# Nanobody mutations at the surface of an acyl carrier protein

The target is acyl carrier protein from Barnesiella.

Target sequence: MEENRFVQLVAGMLYRTDRDSVTPETRYKGLKEWNFLFEVSLAMMLEEEYHVEVTPEDFSSTGTLDELFRRVCAPRLVNKD

Starting nanobody sequence: DVQLVESGGGLVQPGGSLRLSCAASGFTSSLKIMGWFRQAPGKEREFIGAITVRRGSTYYAISERGRFTISRDNSKNTLYLQMNSLRPEDTAVYYCAAVDRYFFGLEDAELYAYWGQGTLVTVSS

The two are predicted to dock like this:
């Protein structure tokens, strides 16, 4: 449920890729929109929607949307005040 | 439907400072990103920077050298651009922009849905 929302948010950021083709298994660095600003835009969305801090290592250490979600969003959910 | 109105433009001496304001009204609860652009005479519109509406995370154009600061007052739905150490090359019409979604391509003006009319800044000795 939470991962589906994350995947939908990423899909909503696309303008060159079919949004329906995006799944948790999508390799996000292979998207047509990928460029050096991709990380900035994605980090802004994650920080705004999930209230997390995102680092360059979070992107360098993950390949799929599922991996990114589990690295960035899942630990925050466990330690929520 | 969202309306954006810029203000604060005017004539300023080189080395001076100005703070531009952009008041947002209408259906503003859906806004996600706001940004500043400028257009000098005879040039294409240039991205200055963007800010997220709720958290205030900012991103500045790669060419920006720290003279400009973007901020937002959520209680007033107002976006600000603080401009310091102004130079004649900063003479332009400054535009506020906004959109109700996230997107890859923050510098791409075509992806922003709402625009103000602009406020003229003239830097002249």

All structures and outcomes come from comparing computed models, not from measurement.

## The CDR3 loop

Binder Tyr102 rests against target Met13, Met45, Glu48 and Glu49, hydrogen bonding to Glu49. Does Tyr102Asp outperform the starting design, the first template?

No, its predicted binding is far worse. The candidate cannot be placed reliably on the target. Aspartate probably fails to cover the methionines and is repelled by the glutamates.

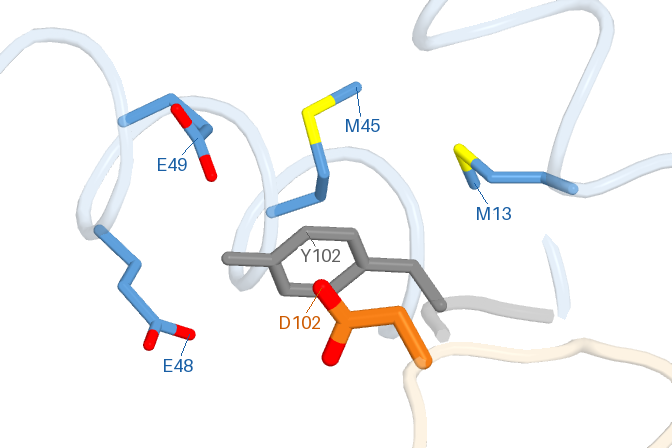
Tyr102Asp, with the old side chain gray, the new one orange, and target Met13, Met45, Glu48 and Glu49 blue. The close-ups each come from a single predicted structure, whose polar contacts are dashed; the text goes by what most predictions agree on, which may be fewer bonds.

Binder Arg101 hydrogen bonds to the backbone of target Gly12 and Leu14, near the target's like-charged Arg19. How does Arg101Leu affect the bound state?

It is predicted to destabilise it, and no dependable pose emerges. Leucine's side chain cannot donate hydrogen bonds, which likely outweighs any relief from repulsion.

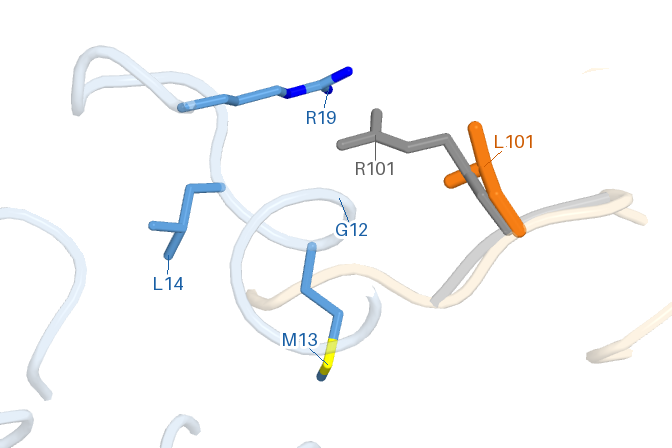
Arg101Leu beside target Gly12, Leu14 and Arg19.

Tyr102Val replaces the binder's ring over target Met13 and Met45, while Glu107Tyr changes a contact with target Leu37. Would this candidate be preferred over the template?

No, the template is expected to bind far better. The candidate's placement is uncertain. Losing the ring is a plausible cause, though the mutations are not separated.

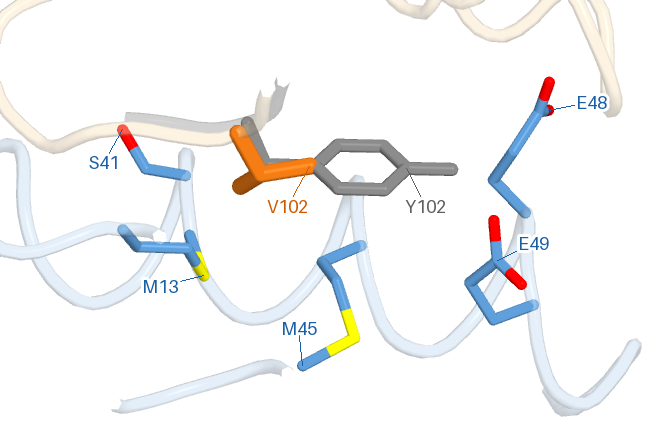
Tyr102Val, overlaid on the template's pose, near target Met13, Met45 and Glu49.

## CDR2 and CDR3 along the target helix

Binder Thr52 touches target Met44 and hydrogen bonds to target Glu48. Is Thr52Pro cause for worry?

No, predicted binding stays about the same, and the template is kept. Proline retains Met44 but loses Glu48, as do the backbone hydrogen bonds of binder Arg54 and Arg55. Binder Lys32 shifts its salt bridge from target Glu49 to Glu48, and binder Tyr102 reaches Met44, perhaps compensating.

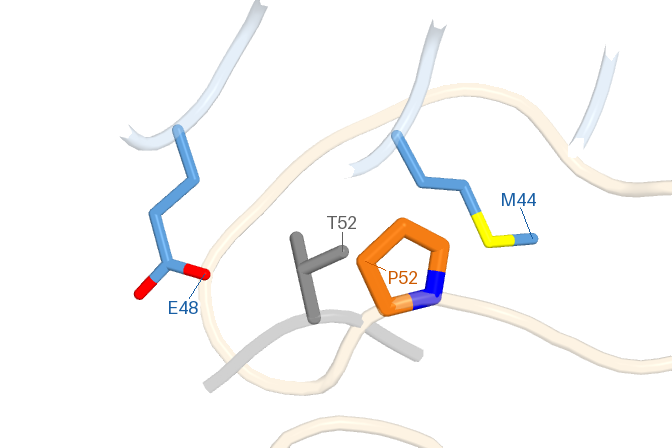
Thr52Pro beside target Met44 and Glu48.

Binder Gly105 only grazes target Tyr15 and Ser41. What outcome is expected from Gly105Asn?

Predicted binding improves greatly, and this candidate becomes the template. Asparagine merely brushes target Leu37 and Ser41, while binder Phe104 trades packing against target Met13, Leu14 and Ser41 for Tyr15. These contacts hardly explain the gain; replacing flexible glycine may steady the loop.

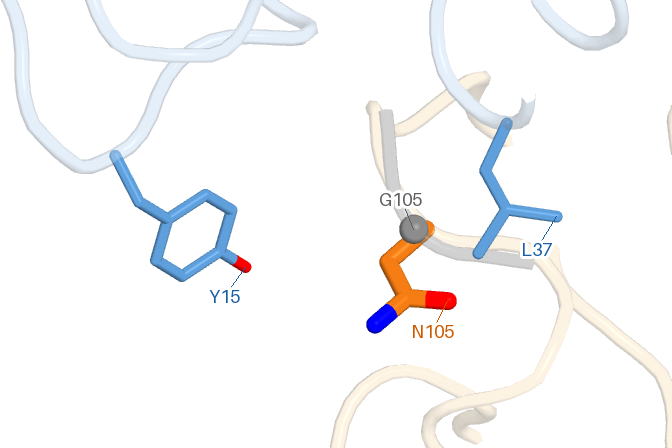
Gly105Asn beside target Tyr15 and Leu37.

Binder Arg55 lies against target Glu47 and Glu48, and binder Glu107 against target Leu37. Does Arg55Gly with Glu107Val outperform the template?

No, it is predicted to underperform. Glycine keeps the backbone hydrogen bond to Glu48, and valine still meets Leu37. Losing a positive side chain beside the glutamates may matter, but either mutation could contribute.

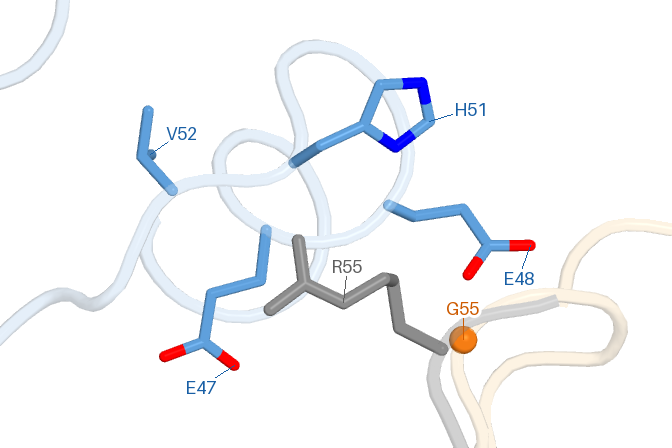
Arg55Gly near target Glu47, Glu48 and His51.

Binder Ser57 hydrogen bonds to target Glu47, and binder Leu106 covers target Met44. What do Ser57Ile and Leu106Ala together do to the bound state?

They strongly destabilise the modelled complex. Isoleucine touches Met44 and Glu47 without the hydrogen bond, while alanine leaves Met44 and bonds through its backbone to target Ser41. The lost polar and hydrophobic contacts may both count.

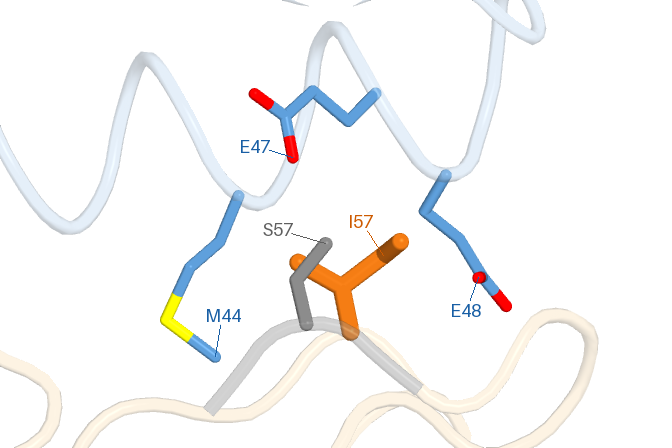
Ser57Ile beside target Met44, Glu47 and Glu48.

Binder Arg101 now hydrogen bonds to target Tyr15 and the Gly12 backbone; binder Asn105 skims target Leu37 and Ser41. Would Arg101Phe with Asn105Thr be preferred?

No, the template is predicted to bind far better. Threonine keeps the light contacts, but phenylalanine finds no lasting partner. Together with Arg101Leu, this suggests that arginine's hydrogen bonds matter, although threonine may share the blame.

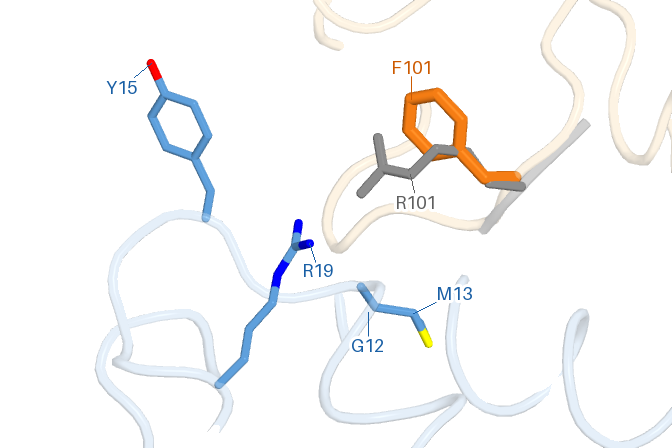
Arg101Phe near target Gly12, Tyr15 and Arg19.

Binder Phe103 hydrogen bonds through its backbone to target Ser41. Should Phe103Ile raise concern?

No, it seems to leave predicted binding alone, and the template stays. The bond persists, and binder Arg54 gains a salt bridge with target Glu48. A backbone contact can plausibly be made by either residue.

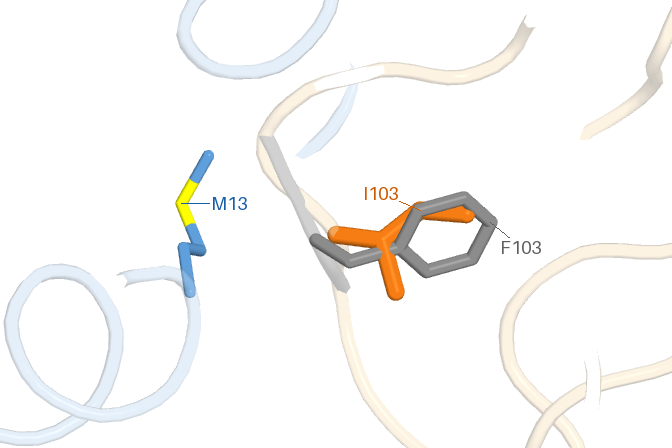
Phe103Ile beside target Met13.

Ser57Asn and Leu106Gln alter the binder's hydrogen bond partner for target Glu47 and its cover for target Met44. What is the expected outcome?

Binding is predicted to be severely impaired, with no trustworthy pose. Asparagine may fit the serine's site poorly, and polar glutamine may suit methionine less than leucine does; their shares are unknown.

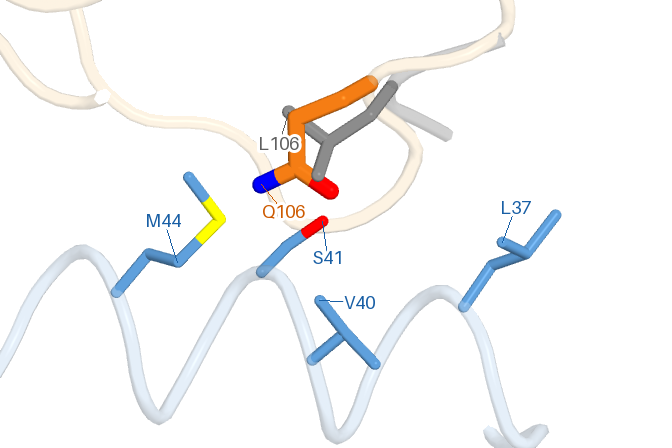
Leu106Gln, overlaid on the template's pose, near target Leu37, Ser41 and Met44.

## Around the target's Glu48 and Glu49

Binder Arg54 leans on target Glu48 and bonds to it through the backbone, while binder Tyr102 spans target Met13, Met45, Glu48 and Glu49. Does Arg54Val with Tyr102Asn outperform the template?

No, computed binding falls far below it, and the complex has no reliable arrangement. The result fits a need for the tyrosine ring, though removing a positive charge near the glutamates could also hurt.

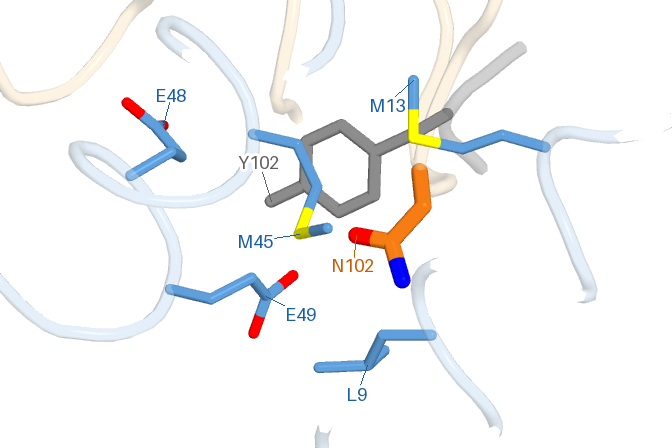
Tyr102Asn among target Leu9, Met13, Met45, Glu48 and Glu49.

Binder Tyr102 hydrogen bonds to target Glu49. Binder Phe104 contacts target Tyr15, Glu33 and Phe38, and bonds backbone to backbone with target Met13. How do Tyr102Met and Phe104Tyr affect the bound state?

The modelled complex is greatly destabilised. Tyr104 preserves the phenylalanine's contacts, but Met102 touches only target Met44 and Met45. Hydrophobicity alone may therefore be insufficient at position 102, though this pair cannot prove it.

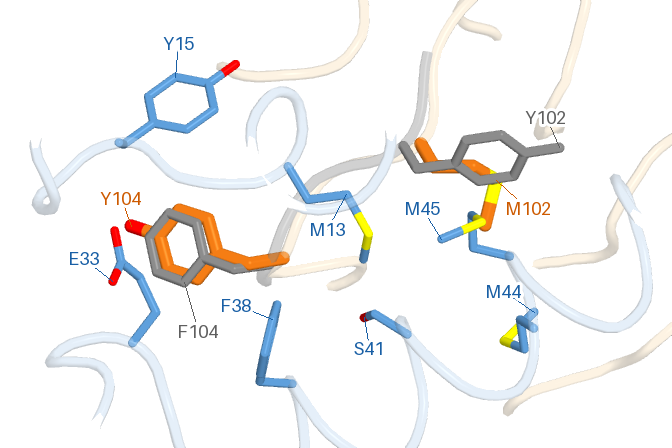
Tyr102Met and Phe104Tyr near target Tyr15, Phe38, Met44 and Met45.

Binder Thr52 and Arg54 both touch and hydrogen bond to target Glu48, and Thr52 also meets target Met44. Would Thr52Ser with Arg54Gly be preferred?

No, the template is expected to bind better. Serine reproduces threonine's contacts, glycine keeps only the backbone bond, and binder Val53 loses its bond to Glu48. Reduced packing or a looser loop could be responsible.

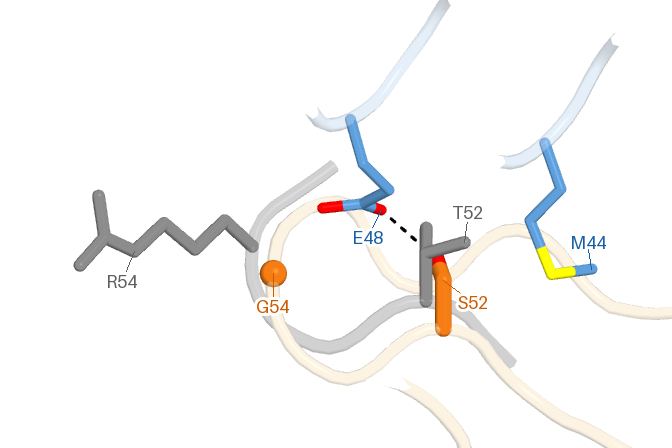
Thr52Ser and Arg54Gly beside target Met44 and Glu48.

## The CDR3 tip and the target's Phe38

Binder Phe103 bonds through its backbone to target Ser41, while binder Phe104 sits against target Tyr15, Glu33 and Phe38. Is Phe103Tyr with Phe104Leu a risk?

Yes, binding is predicted to worsen sharply. Tyrosine keeps the Ser41 bond. Leucine touches target Met13, Leu14, Glu33 and Phe38, and its backbone bonds to Ser41 instead of Met13. The contacts do not clearly explain so large a loss.

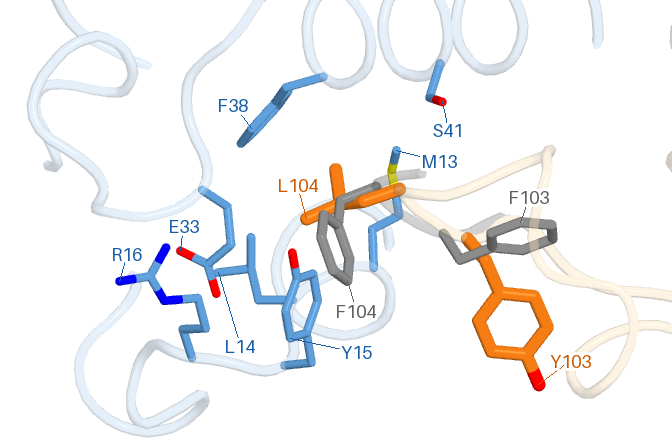
Phe103Tyr and Phe104Leu near target Met13, Leu14, Phe38 and Ser41.

Phe103Ile and Phe104Gly replace the same binder residues, the partners of target Ser41 and of target Met13, Tyr15, Glu33 and Phe38. What outcome is expected?

Predicted binding improves, and both mutations enter the template. The backbone bonds to Ser41 and Met13 survive, and binder Asn105 settles against Tyr15, although binder Val53 and Ser57 lose hydrogen bonds. Since Phe103Ile alone is neutral, glycine appears decisive in this pairing, perhaps by letting the loop resettle.

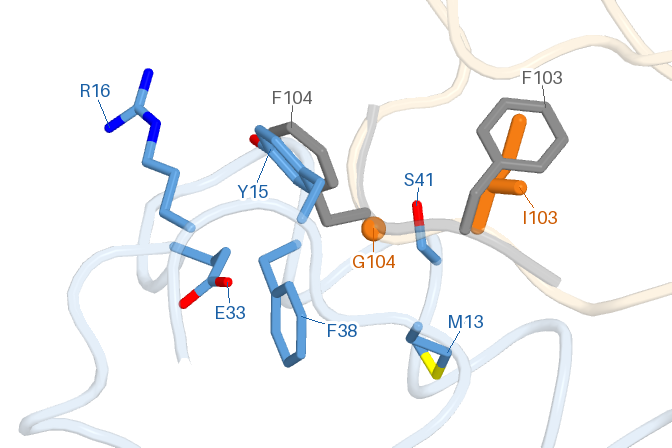
Phe103Ile and Phe104Gly near target Met13, Tyr15, Phe38 and Ser41.

## Around the target's Met44

Binder Thr52 still touches target Met44 and hydrogen bonds to target Glu48. Does Thr52Asp outperform the template?

No, its predicted binding is far weaker. Aspartate puts a negative charge beside Glu48, and binder Arg54 and Arg55 lose their backbone bonds there, though Arg54 gains a salt bridge. Proline sheds the same bonds harmlessly in an earlier template, so repulsion is the likelier cause.

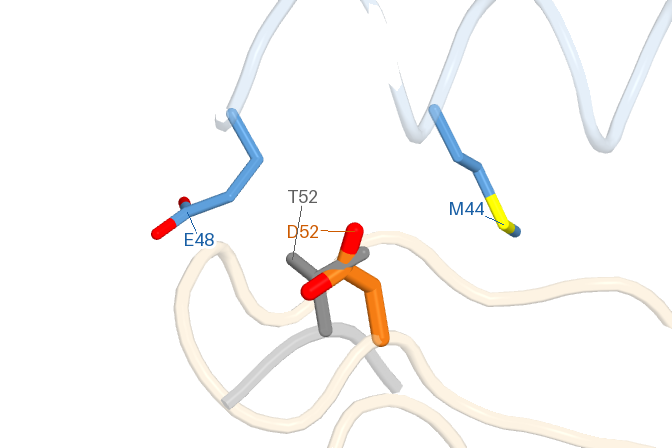
Thr52Asp beside target Met44 and Glu48.

Binder Ile103 has a backbone bond to target Ser41, and binder Leu106 rests on target Met44. What is the impact of Ile103Trp with Leu106Gln?

The bound state is predicted to be less stable. Tryptophan adds contacts with target Leu14 and Tyr15, while glutamine leaves Met44 to hydrogen bond with Ser41. The additions may not repay the lost hydrophobic contact.

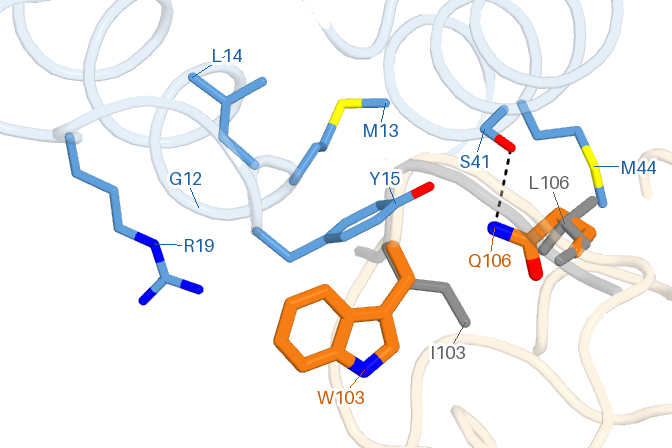
Ile103Trp and Leu106Gln near target Leu14, Tyr15, Ser41 and Met44.

Binder Gly104 bonds to the backbone of target Met13, and binder Leu106 touches target Met44. Would Gly104Arg with Leu106Ile be preferred?

Yes, it is predicted to bind better, and both mutations are kept. Arginine gives up the Met13 bond but lies against target Leu14 and Phe38, while isoleucine retains Met44. Both bond through their backbones to target Ser41, replacing binder Ile103 there. Added packing with Met44 still covered may explain the gain, though neither mutation is isolated.

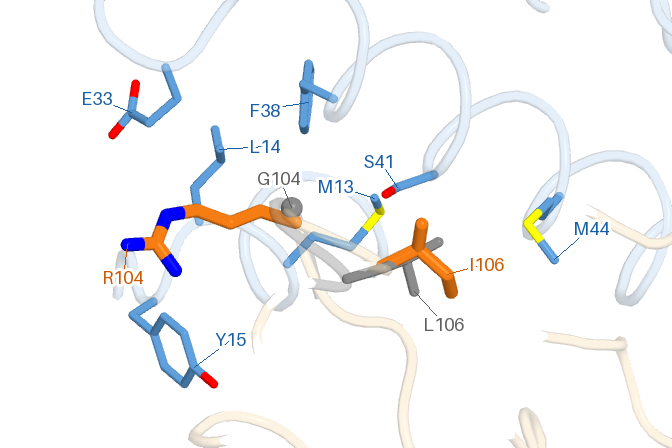
Gly104Arg and Leu106Ile near target Leu14, Phe38, Ser41 and Met44.

## The whole interface

The best design carries Phe103Ile, Phe104Arg, Gly105Asn and Leu106Ile, and is predicted to bind far better than the start.

Final sequence: DVQLVESGGGLVQPGGSLRLSCAASGFTSSLKIMGWFRQAPGKEREFIGAITVRRGSTYYAISERGRFTISRDNSKNTLYLQMNSLRPEDTAVYYCAAVDRYIRNIEDAELYAYWGQGTLVTVSS

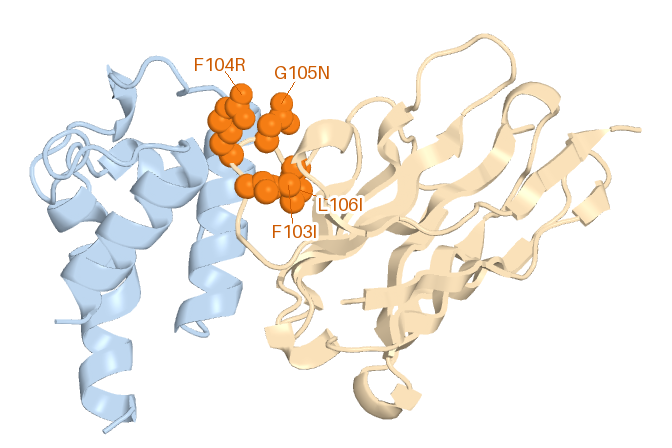
The final complex, with the target pale blue, the binder pale orange and side chains that differ from the start as orange spheres.

In CDR3, the predictions favour binder Tyr102, which covers target Met13 and Met45 while bonding to Glu49, and binder Arg101, which donates hydrogen bonds to the target's Gly12 and Tyr15. They prefer asparagine to glycine at binder position 105. Paired mutations suggest leucine or isoleucine at 106 against target Met44. Binder position 103 accepts phenylalanine or isoleucine, and 104 needs no ring: glycine and arginine both appear in improved candidates.

In CDR2, the predictions favour complementing target Glu47 and Glu48 with binder Arg54, Arg55 and a small hydrogen-bonding Ser57, though that evidence also comes from pairs. Binder position 52 accepts threonine or proline. The changes to avoid are aspartate at 52 or 102, hydrophobic replacements for Arg101, loss of the Tyr102 ring and, probably, small or polar side chains at 106.